# Side-chain replacements in a minibinder against a DUF721 protein

The target is a DUF721 domain-containing protein from Saganbacteria.

Target sequence: MTELLKNIFCDSKLLKCLNGVLLWEKVVNKKIAKHTQAVKILNKVLYVVADSSVWAQELNFLKREIIDKINKEANEILVKDIRFKVGGLD

Starting binder: SLEKRMRKIIERQFRIVKRIVEKYIKKKGDNSLRKALEDFEKLLKSGTASELLEKLNEMLAKIKEVSKELYKEIIKAMDEDYEKELENQ

Modelled complex:
Amino acid sequence: MTELLKNIFCDSKLLKCLNGVLLWEKVVNKKIAKHTQAVKILNKVLYVVADSSVWAQELNFLKREIIDKINKEANEILVKDIRFKVGGLD
Amino acid sequence: SLEKRMRKIIERQFRIVKRIVEKYIKKKGDNSLRKALEDFEKLLKSGTASELLEKLNEMLAKIKEVSKELYKEIIKAMDEDYEKELENQ
Repeated sequence: MTELLKNIFCDSKLLKCLNGVLLWEKVVNKKIAKHTQAVKILNKVLYVVADSSVWAQELNFLKREIIDKINKEANEILVKDIRFKVGGLD
Repeated sequence: SLEKRMRKIIERQFRIVKRIVEKYIKKKGDNSLRKALEDFEKLLKSGTASELLEKLNEMLAKIKEVSKELYKEIIKAMDEDYEKELENQ
């Protein structure tokens, strides 16, 4: 875990959530990142849009591993669940 | 879009930070944080949401180094603003 991320996640509730959304791209591989977009964290649920039902289904099977990686990087329990929705990416 | 929404949220948080830091600079006569404010404002013109958030995080770390009391005041104001926004939704 880097010192920058450690300092960031200690204090502001909103900034923790925004920083957590950006961790998605760091935690998943580039192929997953290309087909997804993390949107927000609310009540410890990370909301992610996937660009196909196949991607949403595949990632739903992997979500525990991804949650563990996000929380390890954040050095706290930031995310308890991930919810996937199929839709267009920005 | 998500990018525009995130930029808008970060800009709102920066306005809170700037207001409190400028008051601190005026009251204490300590200009050490002025460059951080100026650097952020330059980045607002063309920065991505990710770049702005990273810069805001850096600024908060510098603020914490300068004054723990100032830092705590800023965090409290940001959290209060966020809680009000949640109540209005």

Every structure and binding outcome here is a computational prediction, not an experimental measurement.

## Step 1: Leu2His/Leu53Ile/Met78Gly

In the starting binder, the first baseline, Leu2 touches target Gln37, Val39 and Asp90. Leu53 rests on target Leu18, Asn19 and Leu22, and Met78 on target Leu15.

The variant ranks worse and is dropped. His2 keeps target Gln37 and hydrogen-bonds to the Ala38 backbone, Ile53 shifts to target Phe9 and Leu18, and Gly78 makes no lasting contact. Reduced cover for the target's leucines may explain the loss.

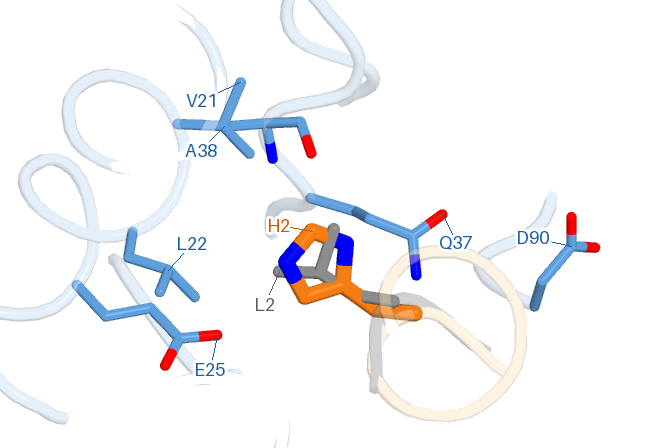
Leu2His near target Gln37 and Ala38, with the old binder overlaid on the new pose (old side chain gray, new orange, target residues blue). These views use one predicted model apiece and draw its polar contacts as dashes; only those that persist from model to model count as bonds in the text.

## Step 2: Met78Val/Asp79His/Tyr82Phe

On binder helix 4, Met78 touches target Leu15, Asp79 hydrogen-bonds to the target Lys13 backbone, and Tyr82 lies against target Lys13 and Leu14.

These replacements are predicted to destabilize the complex greatly, so the baseline stands. No reliable binding geometry emerges. Histidine may be a poor substitute for a carboxylate that accepts a backbone hydrogen bond.

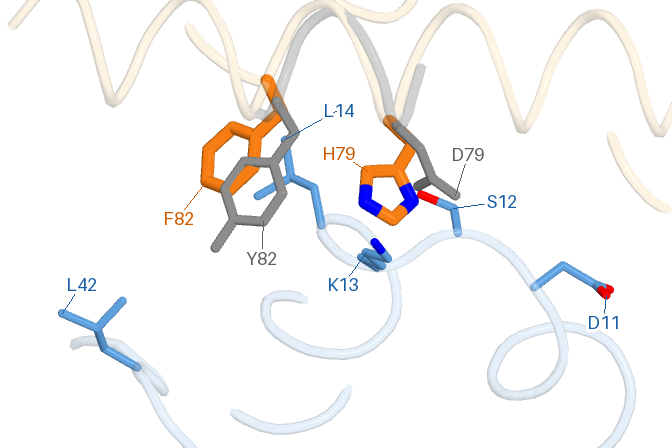
Tyr82Phe and Asp79His, overlaid on the baseline pose near target Lys13 and Leu14.

## Step 3: Leu53Met/Glu58Pro/Glu83Gln

Binder Leu53 contacts target Leu18, Asn19 and Leu22, Glu58 has no regular partner, and Glu83 forms a salt bridge with target Lys13.

This poorer predicted binder is set aside. Met53 keeps those contacts and adds target Leu15, which binder Leu56 loses, while Pro58 and Gln83 stay unengaged. Likely costs are the missing salt bridge and a proline interrupting the backbone hydrogen bonds of helix 3.

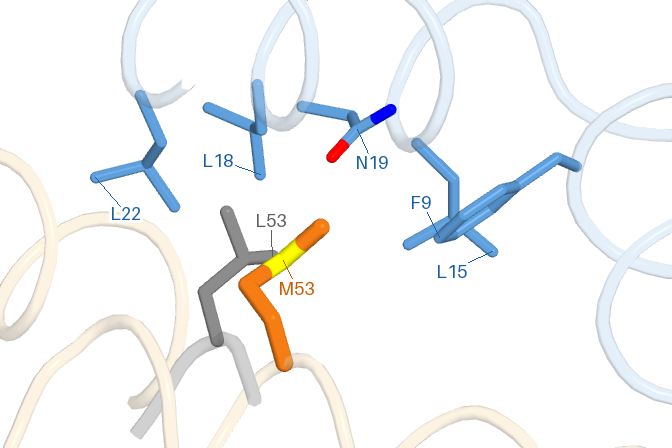
Leu53Met among target Leu15, Leu18, Asn19 and Leu22.

## Step 4: Ile9Gln/Ser50Arg/Asp79Glu

Binder Ile9 sits against target Leu14, Ser50 grazes target Leu22, and Asp79 holds the target Lys13 backbone.

The combination is expected to hurt and is not kept. Gln9 only brushes target Leu18, while Arg50 leans on target Leu22. Glu79 preserves the backbone bond, but binder Glu83 loses its salt bridge. That loss, or a polar amide replacing hydrophobic packing, could be responsible.

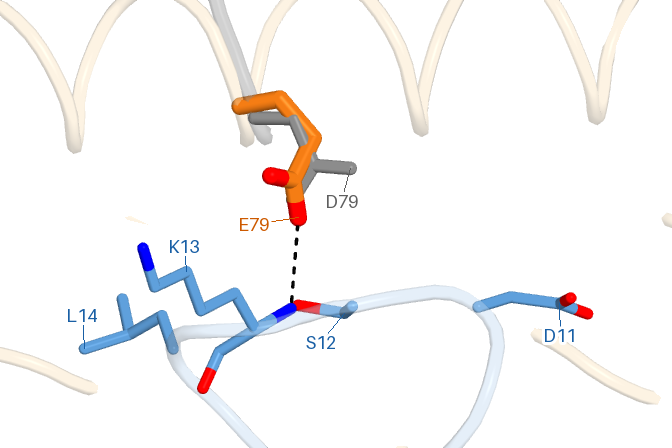
Asp79Glu beside target Ser12 and Lys13.

## Step 5: Asn57Thr/Ile75His/Tyr82Ile

Binder Asn57 touches target Ile8 and hydrogen-bonds to Asn19. Ile75 covers target Asp11 and Ser12, and Tyr82 covers target Lys13 and Leu14.

By the model, the variant is far less likely to bind, and the baseline remains. Its placement is too uncertain to reveal contacts. Threonine and isoleucine branch near the backbone and may lack the reach of the residues they replace.

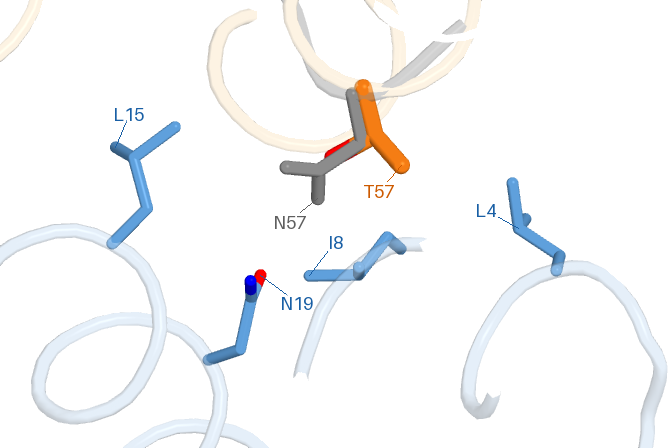
Asn57Thr, overlaid on the baseline pose near target Ile8 and Asn19.

## Step 6: Gln13Ala/Ile74Val/Glu80Asp

Gln13, on binder helix 1, touches target Leu14. Ile74 and Glu80, on helix 4, make no persistent target contact.

This design ranks better and becomes the baseline. Ala13 only skims target Leu14, and Val74 and Asp80 remain unengaged. Elsewhere, binder Ile10 gains target Leu18, Leu53 gains target Leu15, and Asn57 hydrogen-bonds to the target Phe9 backbone. Smaller side chains may let the helices settle differently, though no single replacement can be credited.

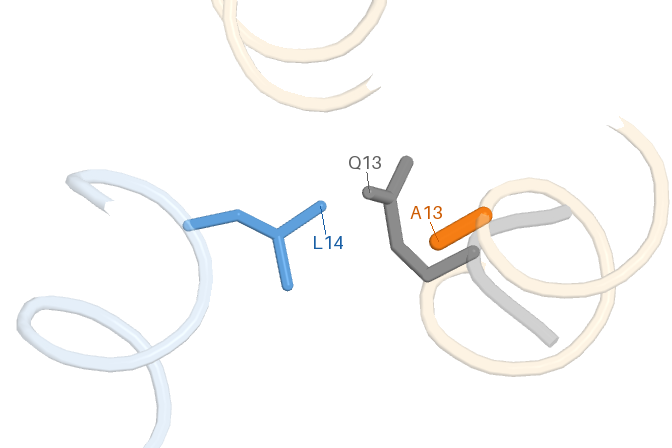
Gln13Ala next to target Leu14.

## Step 7: Ile9Met/Leu56Val/Leu60Asn

In the new baseline, Ile9 meets target Leu18, while Leu56 and Leu60 both press on target Leu15.

Predicted binding falls sharply, and the variant is dropped. Met9 and Val56 keep their partners, but Asn60 scarcely reaches target Leu15, and binder Asn57 loses its backbone bond. A smaller, more polar lining probably suits the target leucine poorly.

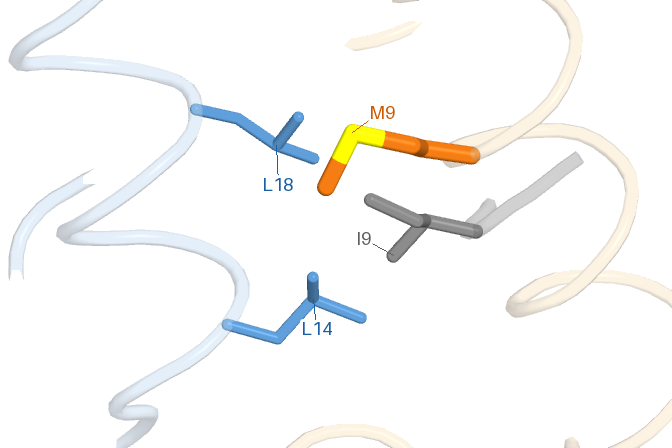
Ile9Met near target Leu14 and Leu18.

## Step 8: Ile9Tyr/Asn57Asp/Tyr82Gly

Binder Ile9 contacts target Leu18, and Tyr82 now contacts target Leu14 and Cys17. Asn57 nestles among target Ile8, Phe9 and Leu15, bonding to the Phe9 backbone.

The result ranks far worse and is discarded. No dependable complex is modelled. Aspartate lacks asparagine's hydrogen-bond donor and glycine removes an entire packing surface, so either could contribute, as could the bulk of Tyr9.

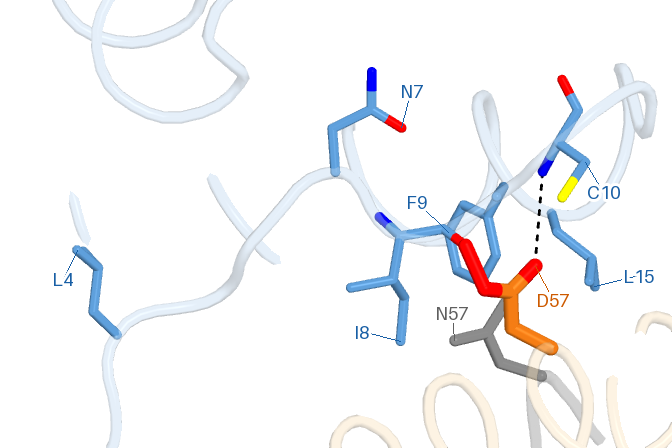
Asn57Asp near target Ile8, Phe9 and Leu15.

## Step 9: Leu53Glu/Lys64Ser/Asp79Tyr

Binder Leu53 covers target Leu15, Leu18 and Asn19, and Lys64 pairs with target Asp11. Asp79 hydrogen-bonds to target Ser12 and the backbone of Lys13 and Leu14.

A large destabilization is predicted, leaving the baseline in place. The binder finds no trustworthy position, plausibly because a charge now faces leucines while the salt bridge and carboxylate anchor are removed.

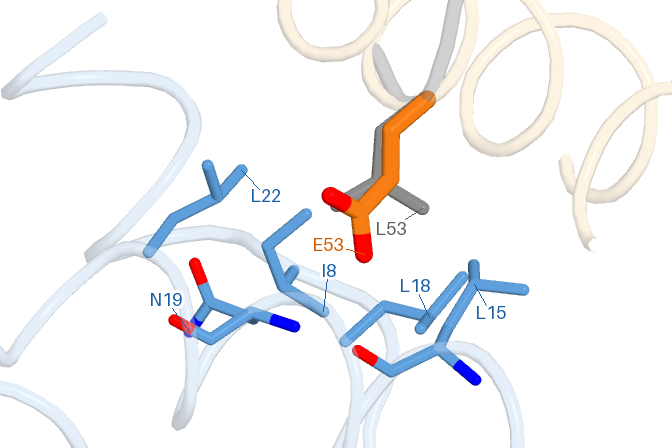
Leu53Glu, overlaid on the baseline pose near target Leu15, Leu18 and Asn19.

## Step 10: Asn57Met/Leu60Lys/Leu86Val

Binder Asn57 bonds to the target Phe9 backbone, Leu60 touches target Leu15, and Leu86 skirts the target strand from Lys40 to Leu42.

This is a much poorer predicted binder and is not retained. Lys60 takes over the backbone bond and pairs with target Asp11, Met57 touches target Ile8 and Leu15, and Val86 meets the strand. However, binder Leu53 loses target Leu15. The new polar contacts may not repay the cost of placing lysine in a hydrophobic patch.

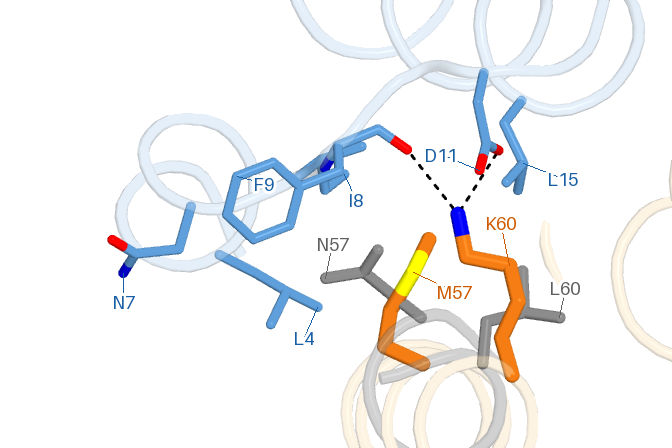
Asn57Met and Leu60Lys around target Phe9, Asp11 and Leu15.

## Step 11: Met6Ile/Asn57Lys/Leu86Glu

Binder Met6 lies on target Leu18 and Leu22, Asn57 holds the target Phe9 backbone, and Leu86 lightly touches the target strand.

Binding becomes less likely by the model, so the baseline holds. Ile6 keeps both leucines and Glu86 stays marginal. Lys57 touches target Phe9 and Leu15 without the hydrogen bond, a plausible source of the decline.

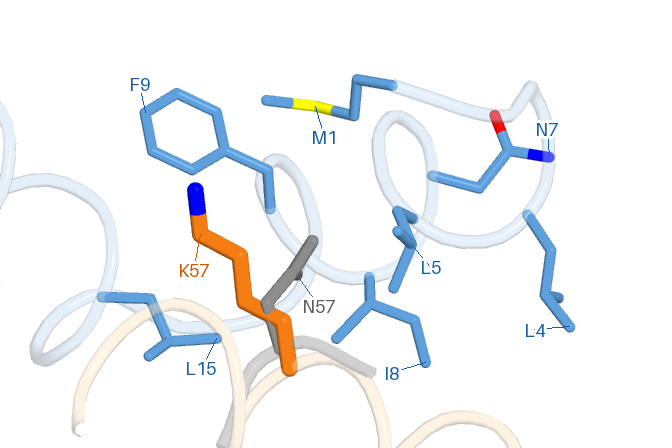
Asn57Lys beside target Phe9 and Leu15.

## Step 12: Leu2Met/Met6Ile/Lys68Pro

On binder helix 1, Leu2 touches target Val21 and Gln37, and Met6 touches target Leu18 and Leu22. Lys68 has no stable target partner.

The set is predicted to stabilize the complex and becomes the baseline. Met2 spans target Val21, Leu22 and Glu25, Ile6 adds target Val21, and Pro68 remains unengaged. Binder Arg5 gains a bond to the target Ala38 backbone, and Met78 regains target Leu15. Fuller hydrophobic packing may explain the gain. Met6Ile also appears in step 11, so its companions evidently make the difference.

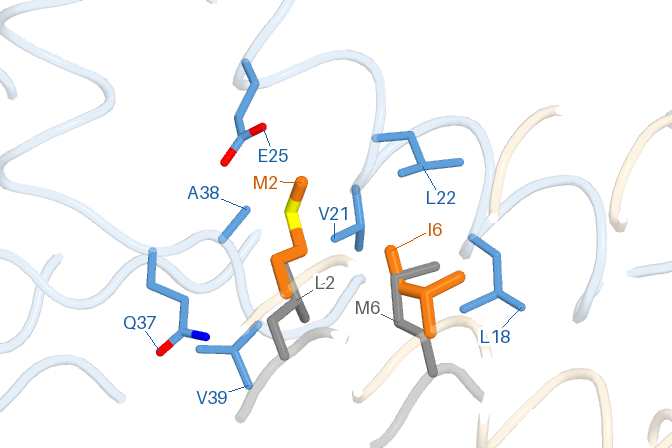
Leu2Met and Met6Ile along target Leu18, Val21, Leu22 and Glu25.

## Step 13: Ile10Leu/Ile63Val/Tyr82His

Binder Ile10 meets target Leu18, Ile63 makes no regular target contact, and Tyr82 covers target Leu14 and Cys17.

The replacements are expected to hurt greatly and are dropped. Leu10 keeps its partner and Val63 gains none, but His82 loses target Cys17. Binder Met2, Arg5 and Ile6 each lose a recently gained contact. The smaller, more polar ring and a shifted helix 1 may both matter.

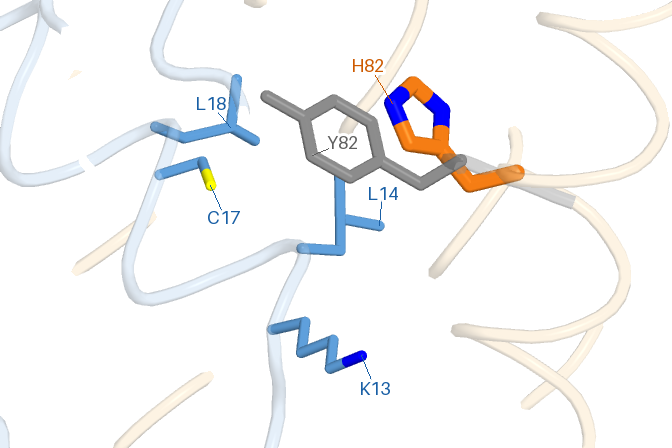
Tyr82His near target Leu14 and Cys17.

## Step 14: Ser1Arg/Asp79Val/Leu86Glu

Binder Ser1 grazes target Gln37 and Asp90. Asp79 hydrogen-bonds across target Ser12 to Leu14, and Leu86 now rests on target Lys40 and Leu42.

The variant ranks far below the baseline, which stays. No convincing arrangement is found, perhaps because valine's side chain cannot make aspartate's hydrogen bonds.

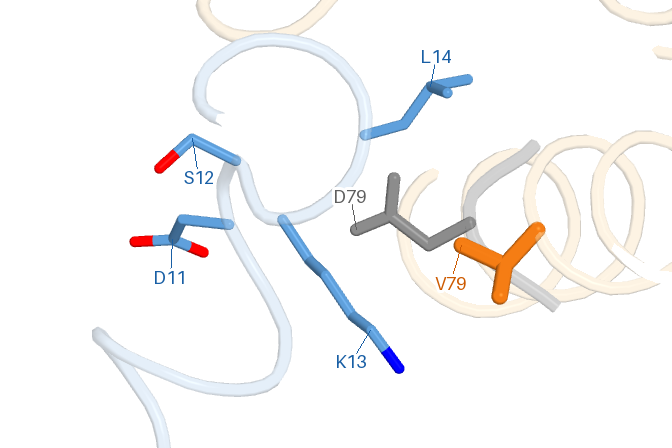
Asp79Val beside target Ser12, Lys13 and Leu14.

## Step 15: Asn57Glu/Glu58Ile/Asp79Ala

Binder Asn57 now bonds to the backbone of target Leu5 and Phe9, Glu58 brushes target Leu5, and Asp79 grips target Ser12 to Leu14.

The model makes this variant far less likely to bind, and it is rejected. Its contacts cannot be assigned reliably, but altering both backbone anchors together is a reasonable explanation.

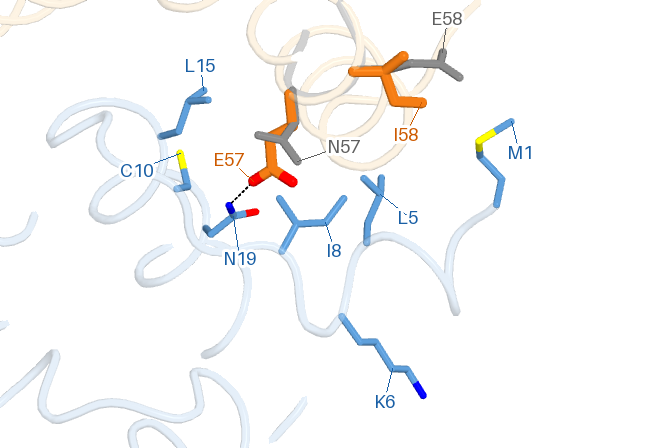
Asn57Glu and Glu58Ile near target Leu5, Ile8 and Leu15.

## Step 16: Ile10Trp/Asn57Phe/Glu58Gly

Binder Ile10 touches target Leu18, and Glu58 only just reaches target Leu5. Asn57 makes its backbone bonds amid target Leu5, Ile8, Phe9 and Leu15.

The complex is predicted to be much less stable, so the baseline is kept. Trp10 adds target Leu15, Gly58 is unengaged, and Phe57 keeps its neighbours without the hydrogen bonds. Binder Arg5 and Ile6 lose contacts, suggesting that the added bulk displaces helix 1.

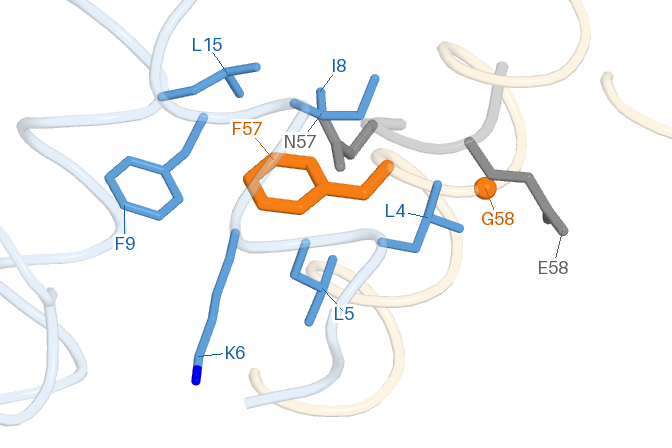
Asn57Phe and Glu58Gly near target Leu5, Ile8 and Phe9.

## What the target asks of a binder

The best design comes from step 12 and carries Leu2Met/Met6Ile/Gln13Ala/Lys68Pro/Ile74Val/Glu80Asp. It ranks far better than the start, with a confidently predicted interface.

Final binder: SMEKRIRKIIERAFRIVKRIVEKYIKKKGDNSLRKALEDFEKLLKSGTASELLEKLNEMLAKIKEVSPELYKEVIKAMDDDYEKELENQ

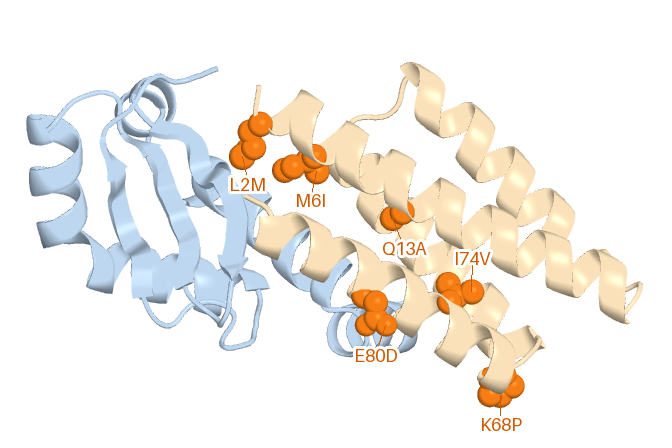
The final complex, with the target pale blue, the binder pale orange and side chains that differ from the start as orange spheres.

The predictions favor a hydrophobic cradle for the target helix from Leu14 to Leu22. Binder Met2, Ile6, Ile9 and Ile10 together cover target Leu18, Val21 and Leu22. Binder Leu53, Leu56, Leu60 and Met78 surround target Leu15, and Tyr82 covers target Leu14 and Cys17.

They also favor short polar anchors to the target backbone: an amide at binder Asn57 and a carboxylate at Asp79. Around these, binder Lys64 and Tyr71 engage target Asp11, Glu83 pairs with target Lys13, and Arg5 and Leu86 reach the target strand.

Every variant replacing binder Ile9, Leu53, Asn57, Asp79 or Tyr82 ranks worse, although always alongside other replacements. The predictions therefore favor preserving these residues and making modest changes around them, while avoiding charged or polar groups against the target's leucines, glycine at packing positions, and bulk that sacrifices backbone hydrogen bonds.